Designing a minibinder against a Pseudomonas aeruginosa GspH/FimT family protein

The starting design is a 93-residue minibinder that sits mainly against loops of its target, a GspH/FimT family protein from Pseudomonas aeruginosa.

Target sequence: MSRATRDSLTSHLMAARASSIQNGVIIEVCGSGDGSTCSEEWHLGWFSRNDRSQQILARHENTSRTDIHWRGFDKRLRYLPNGTSPTGNGRFFECKDDRIEWQLVLNRQGRLRVAGKSENKKLSYLCSRR

Starting binder: ERKIKNGKSDDVTITYDKKYEQYKLTITKELVDEILKEDLNFAVNSYDEDGNKVSNIVITKEELKDAYKDSKSDTIEIYLALKGGFKIEIIIR

Predicted structure:
């Protein structure tokens, strides 16, 4: 379950970046409870859209309701046509109890990596609900 | 400590790229090498007309290394979501 959700998010982000490059447009990716309104509710789902036209490219409903959070510079991710992401410096992580199950770490170059176990352990305080 | 006012020096500049509607940081690979060798911190701040800091962007060493690998020239470019650029300050320390 957790790995499937991480892999779905990874695929969605890579597709959004690829679409930005291929189509010469800025693509936004947002957390969303309804698949069309940008929010911070990544645990409910996410979508990607053309920034200018607002056309939705893809949606994902997080039916498993895994506890996913984004911690980064801005609430929304944006991919530019050169494949970079000026708002993409940050991390996605899933919390289970007070522990991180996985992290996806992003940078402004549009790169995405899966964090190792040591990094997850170090940053598990991000899952602290106090 | 280097503080660069108005976002411009011989080895690092910030310009506004109208094509992407984003600020672009351009920095020489020589300066990146120095930052990595000396384990320096690298940040970009912006301020509004009243002097309030409206952006604080930290450029990580991992990010510099990635941009370095991707660049085919003597400089690297990083696009930034910088707010309200009345005054821009680059800090390397």
């Amino acid at each position: 379950m957790s790995r499937a959700t991480r892999d779905s998010l990874t695929s969605h982000l890579m597709a959004a970046r690829a679409s930005s490059i291929q189509n010469g447009v800025i693509i936004e990716v947002c957390g969303s409870g309804d698949g069309s309104t940008c929010s911070e509710e990544w645990h409910l789902g996410w979508f990607s859209r053309n920034d200018r036209s607002q056309q939705i490219l893809a949606r994902h409903e997080n039916t498993s309701r895994t506890d996913i959070h984004w911690r980064g510079f801005d609430k929304r991710l944006r991919y530019l046509p050169n494949g970079t992401s000026p708002t993409g410096n940050g991390r996605f992580f899933e919390c289970k109890d007070d522990r991180i199950e996985w992290q996806l770490v992003l940078n402004r170059q549009g790169r995405l990596r899966v964090a190792g176990k040591s990094e997850n352990k170090k940053l598990s305080y991000l899952c602290s609900r106090r | 400590e280097r503080k660069i006012k108005n976002g411009k020096s011989d080895d690092v500049t910030i310009t506004y790229d109208k094509k992407y509607e984003q600020y672009k940081l351009t920095i020489t690979k020589e300066l990146v090498d120095e930052i990595l060798k000396e384990d320096l911190n690298f940040a970009v701040n912006s301020y509004d007309e009243d002097g309030n800091k409206v952006s604080n962007i930290v450029i990580t060493k991992e990010e510099l290394k990635d941009a370095y690998k991707d660049s085919k020239s003597d400089t690297i470019e990083i696009y930034l979501a910088l707010k309200g650029g009345f005054k821009i300050e680059i800090i390397i320390r």

The binder's second helix presents E62, E63, D66 and D70 to the target's arginines R108, R111 and R113. Its strands and loops rest against target F73, L80, P81 and P86. All structures and binding effects described here come from computation, and none from laboratory measurement. Each variant carries substitutions in the binder and is compared with the template, the best design up to that point.

1. The first variant changes A to N at position 67 and Y to R at position 79. A67, in the second helix, touches target Q109, while Y79, in the sixth strand, lies against target L80. The variant ranks far lower and has no reliable pose. Crowding at 67 or lost hydrophobic contact at 79 could be responsible.

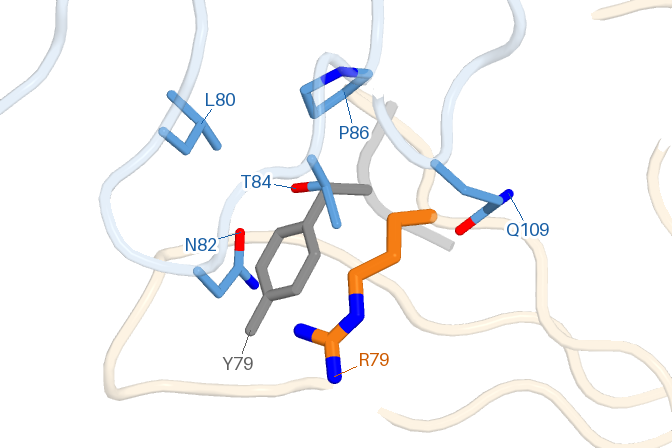
Y to R at position 79, with the old side chain in gray, the new one in orange, and target residues including L80 and P86 in blue. The close-ups each come from a single predicted structure, whose polar contacts are dashed; only those that persist from model to model count as bonds in the text.

2. Next comes E to Q at position 63. This helix glutamate lies against target R108, forms a salt bridge with it and hydrogen-bonds to its backbone. Predicted binding is much weaker, with no dependable placement. Glutamine keeps the size but drops the charge, suggesting that the carboxylate matters.

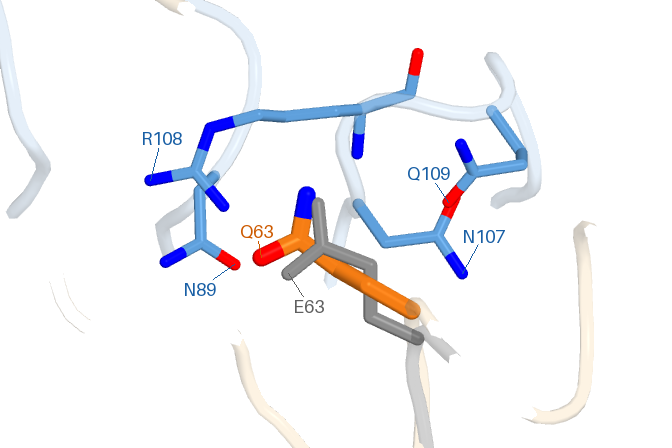
E to Q at position 63, laid onto the template's pose near target N107 and R108.

3. Here E to N at position 63, the partner of target R108, accompanies A to S at position 81, a loop residue touching target F73 and P86. The variant is inferior by the score, and its pose is uncertain. Losing the charge at 63 is a plausible cause, though the serine's share is unknown.

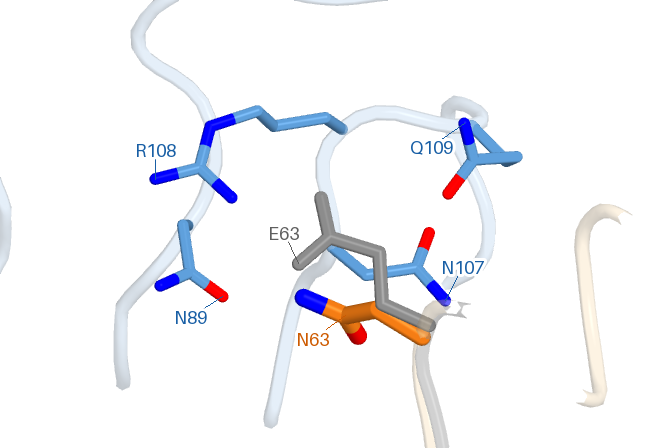
E to N at position 63, laid onto the template's pose near target R108 and Q109.

4. This variant combines V to A at position 58 with A to R at position 67. V58, in the fifth strand, makes a backbone hydrogen bond to target R108, and A67 touches target Q109. It is predicted to bind far worse and finds no convincing pose. Alanine could still make a backbone bond, so suspicion falls on the bulky arginine, but neither change is tested alone.

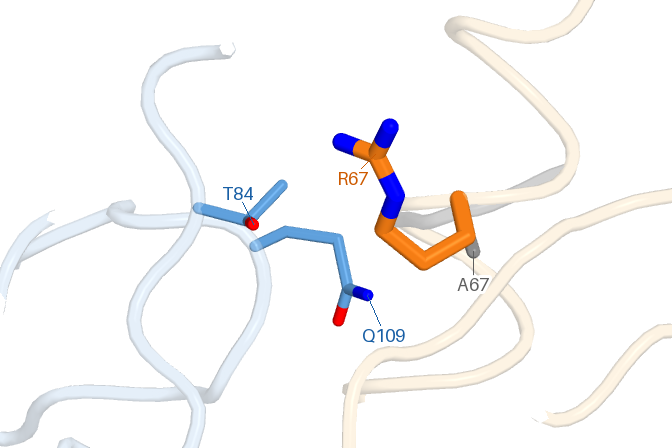
A to R at position 67, laid onto the template's pose near target T84 and Q109.

5. The substitution E to K at position 63 reverses the charge that pairs with target R108. It ranks far lower, and the binder cannot be placed with confidence. Lysine would probably repel the arginine that glutamate attracts.

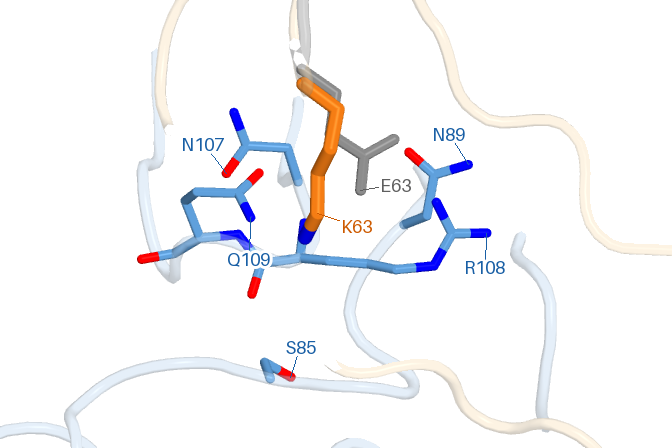
E to K at position 63, laid onto the template's pose near target N107 and R108.

6. E to D at position 21 shortens a third-strand residue with no steady target contact. The ranking is essentially unchanged, and the template stays. Aspartate makes no steady contact either, and the loss of binder L80's contact with target R108 carries no evident cost.

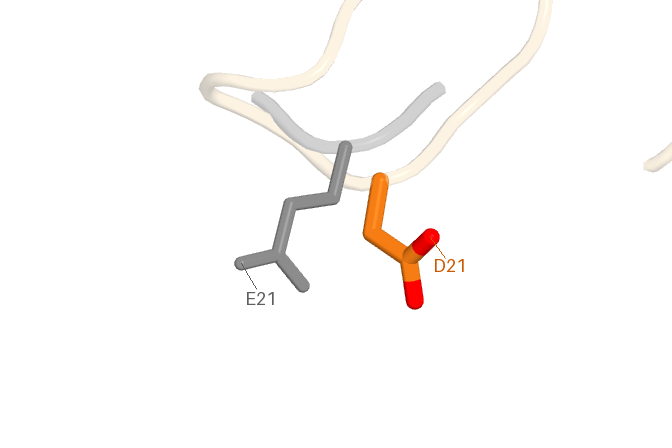
E to D at position 21, with no target residue close enough to draw.

7. Y to R at position 20 replaces a loop tyrosine that lies against target L80, P81 and N82. The variant is predicted to bind much more weakly, with no trustworthy pose. A flexible, charged chain is probably a poor substitute for a ring on this largely nonpolar patch.

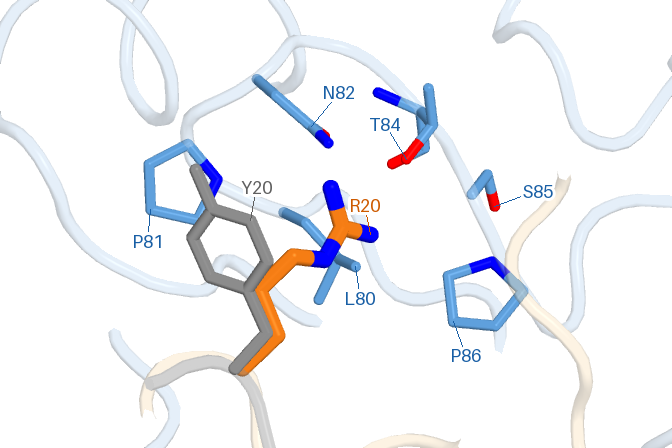
Y to R at position 20, laid onto the template's pose near target L80, P81 and N82.

8. I to E at position 57, in the fifth strand, comes with A to K at position 81. Both old residues touch target F73, and A81 also touches P86. The pair ranks higher and becomes the template. E57 keeps the F73 contact while adding a hydrogen bond to target N89 and a salt bridge with R108. K81 lies against target F73 and T87, though near the like charge of R78. The new polar bonds may explain the gain, but the two contributions cannot be separated.

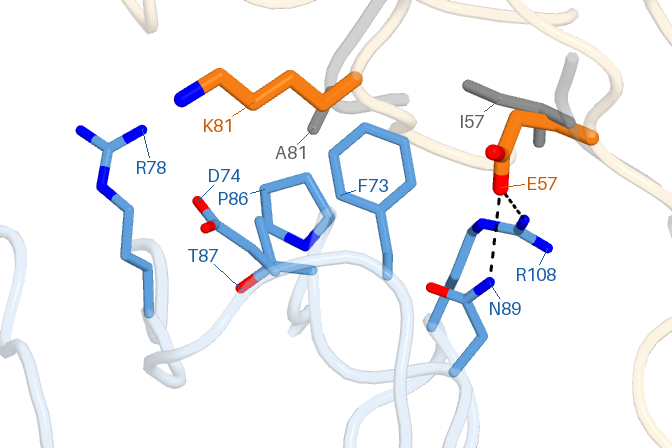
I to E at position 57 and A to K at position 81, near target F73, R78, T87, N89 and R108.

9. Y to Q at position 79 removes the ring resting on target L80. This variant is far inferior by the score and lacks a reliable pose. Together with the arginine in variant 1, it suggests that a polar chain cannot replace the aromatic surface.

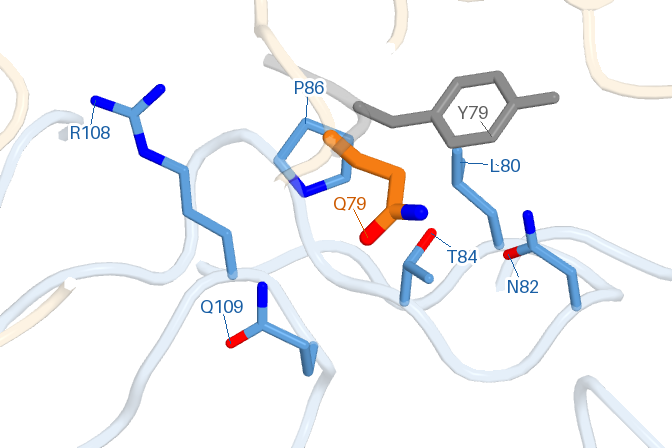
Y to Q at position 79, near target L80 and P86.

10. L to F at position 80 enlarges a sixth-strand residue that now only grazes target P86 and R108. The variant is predicted to bind more tightly and is carried forward. F80 settles against R108, and binder K83 gains a hydrogen bond to the backbone of target F73. Aromatic rings pair well with arginine, which may account for the improvement.

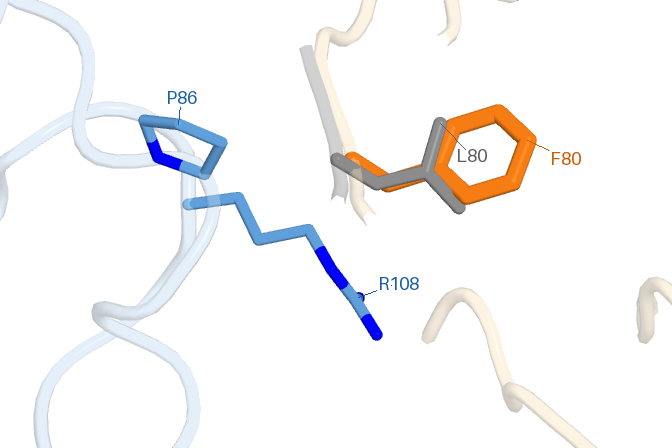
L to F at position 80, near target P86 and R108.

11. With E to I at position 62, the helix gives up a glutamate that forms a salt bridge with target R113. The result ranks lower. Isoleucine only brushes target N107 and R113, apparently too little to repay the lost charge pair.

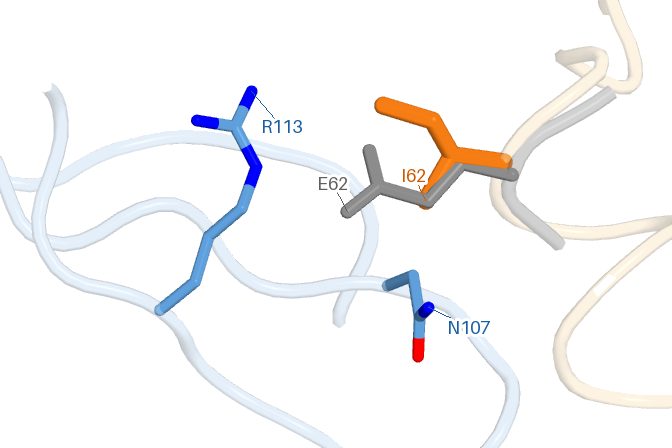
E to I at position 62, near target N107 and R113.

12. Q to A at position 22 trims a third-strand residue touching target P86. Predicted binding is far better, and this is the new template. A22 still touches P86, and binder K81 now reaches it too. Meanwhile, binder D66 loses its salt bridge and backbone hydrogen bond with target R111, and binder I78 leaves R108. A smaller side chain may let the proline sit closer, but the contacts do not explain so large a gain.

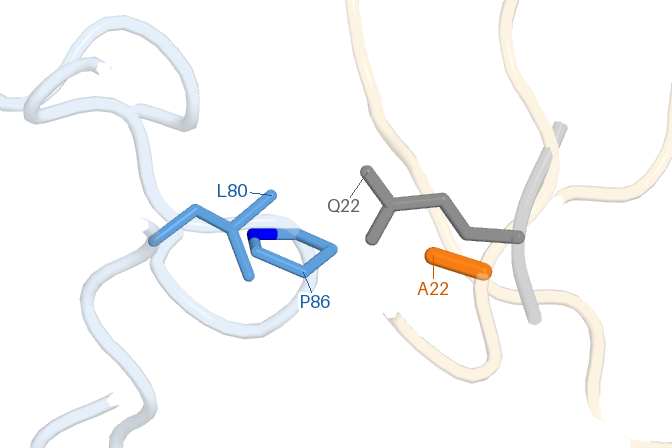
Q to A at position 22, near target L80 and P86.

13. Two helix residues change together: E to W at position 63 and D to E at position 66. E63 bonds to target R108 and touches N107, while D66 hydrogen-bonds to N107 and touches Q109 and R111. The variant ranks far lower. W63 contacts target P86, R108 and Q109, hydrogen-bonding to the last, and E66 forms a salt bridge with R111. However, the original bonds to R108 and N107 vanish, binder A22 leaves P86, and binder E57 leaves F73 and N89. The new contacts seem to come at the expense of the surrounding fit.

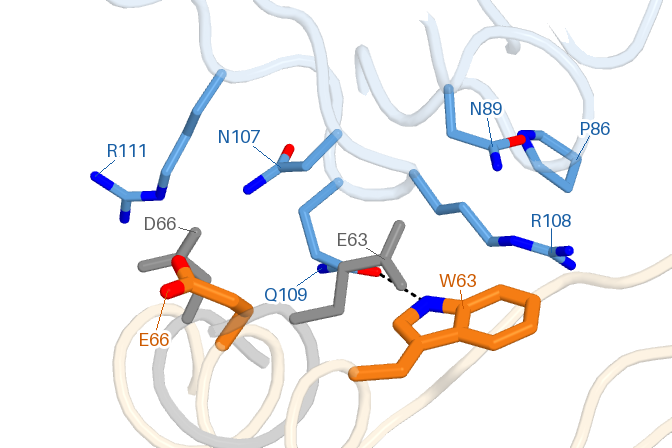
E to W at position 63 and D to E at position 66, near target N107, R108, Q109 and R111.

14. K to N at position 19 alters a loop residue that scarcely reaches target I26. Predicted binding is about the same, so the template is retained. Asparagine is just as marginal a contact, as suits a position at the rim.

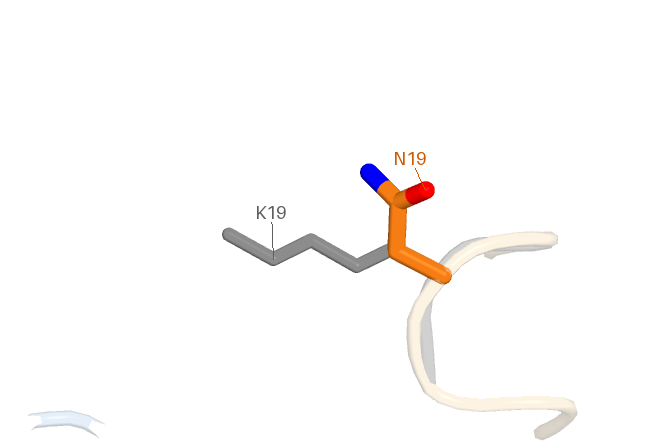
K to N at position 19, with no target residue close enough to draw.

15. D to K at position 66 reverses the charge of the residue touching target N107, Q109 and R111. The variant is predicted to bind far more weakly. K66 keeps only the Q109 contact, and binder E57 and E63 each lose a hydrogen bond, although binder E21 gains a salt bridge with target R76. Repulsion from R111 may shift the binder.

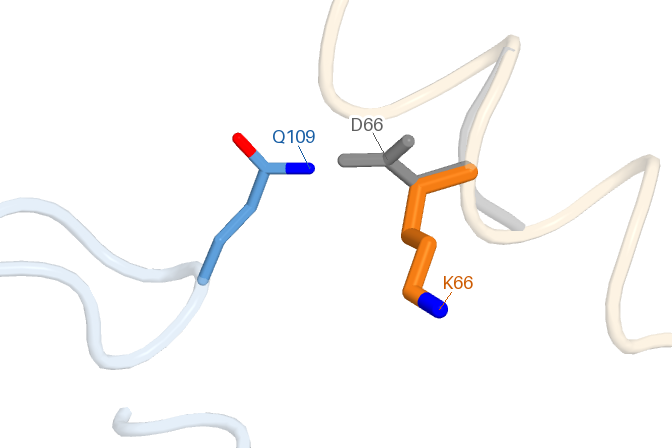
D to K at position 66, with the old binder laid onto the new pose near target Q109.

16. T to A at position 60, a loop residue grazing target R108, is paired with A to T at position 67, which touches target Q109. By the score, the pair is far inferior. A60 has no steady contact, T67 hydrogen-bonds to Q109, and binder D66 regains its salt bridge with target R111. These contacts do not explain the drop. Every larger residue tried at 67 accompanies a large loss, hinting at limited room, but always alongside another substitution.

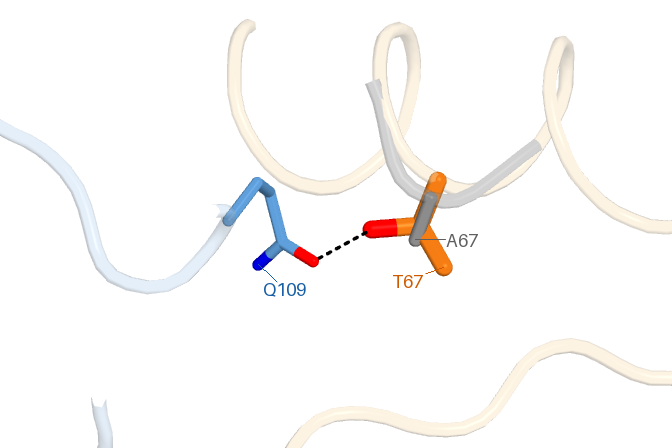
A to T at position 67, near target Q109.

17. K to I at position 81 replaces the lysine lying across target F73, P86 and T87. The variant is predicted to bind worse. Isoleucine keeps P86 and T87 but loses F73, while binder D66 again pairs with target R111. The shorter, branched chain probably cannot span the same surface.

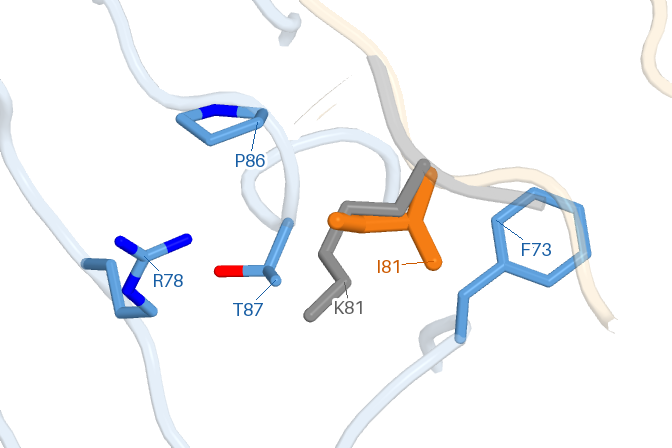
K to I at position 81, near target F73, P86 and T87.

The best design is variant 12, which carries Q to A at position 22, I to E at position 57, L to F at position 80 and A to K at position 81. It ranks far higher than the start, and its interface is predicted with confidence.

Final binder: ERKIKNGKSDDVTITYDKKYEAYKLTITKELVDEILKEDLNFAVNSYDEDGNKVSNEVITKEELKDAYKDSKSDTIEIYFKLKGGFKIEIIIR

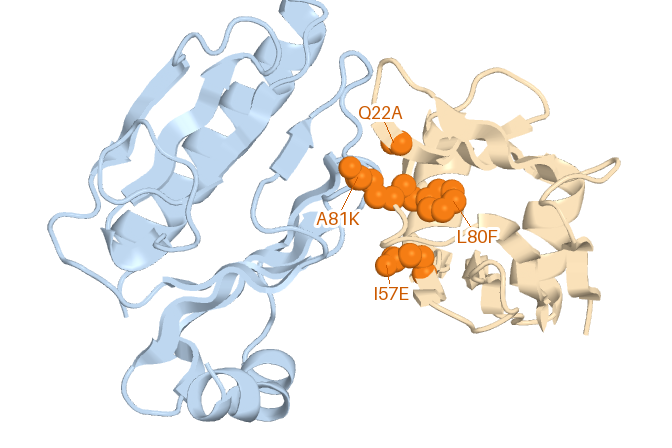
The final complex, with the target in pale blue, the binder in pale orange and the side chains that differ from the start as orange spheres.

The predictions favor a binder that meets this target's arginines with acidic residues. Target R108 is central, engaged by glutamates at binder positions 57 and 63, a phenylalanine at 80 and the backbone at 58. Aspartates at 66 and 70 face target N107 and R111, and glutamate is preferred to isoleucine at 62. Around target L80, P81 and P86, the models favor tyrosines at binder positions 20 and 79 and a small residue at 22, with a long lysine at 81 reaching target F73. Binder positions 19 and 21 tolerate the mild changes tried. The predictions argue against removing the charge at 63, placing lysine at 63 or 66, replacing either tyrosine with a flexible polar chain and, more tentatively, enlarging the alanine at 67.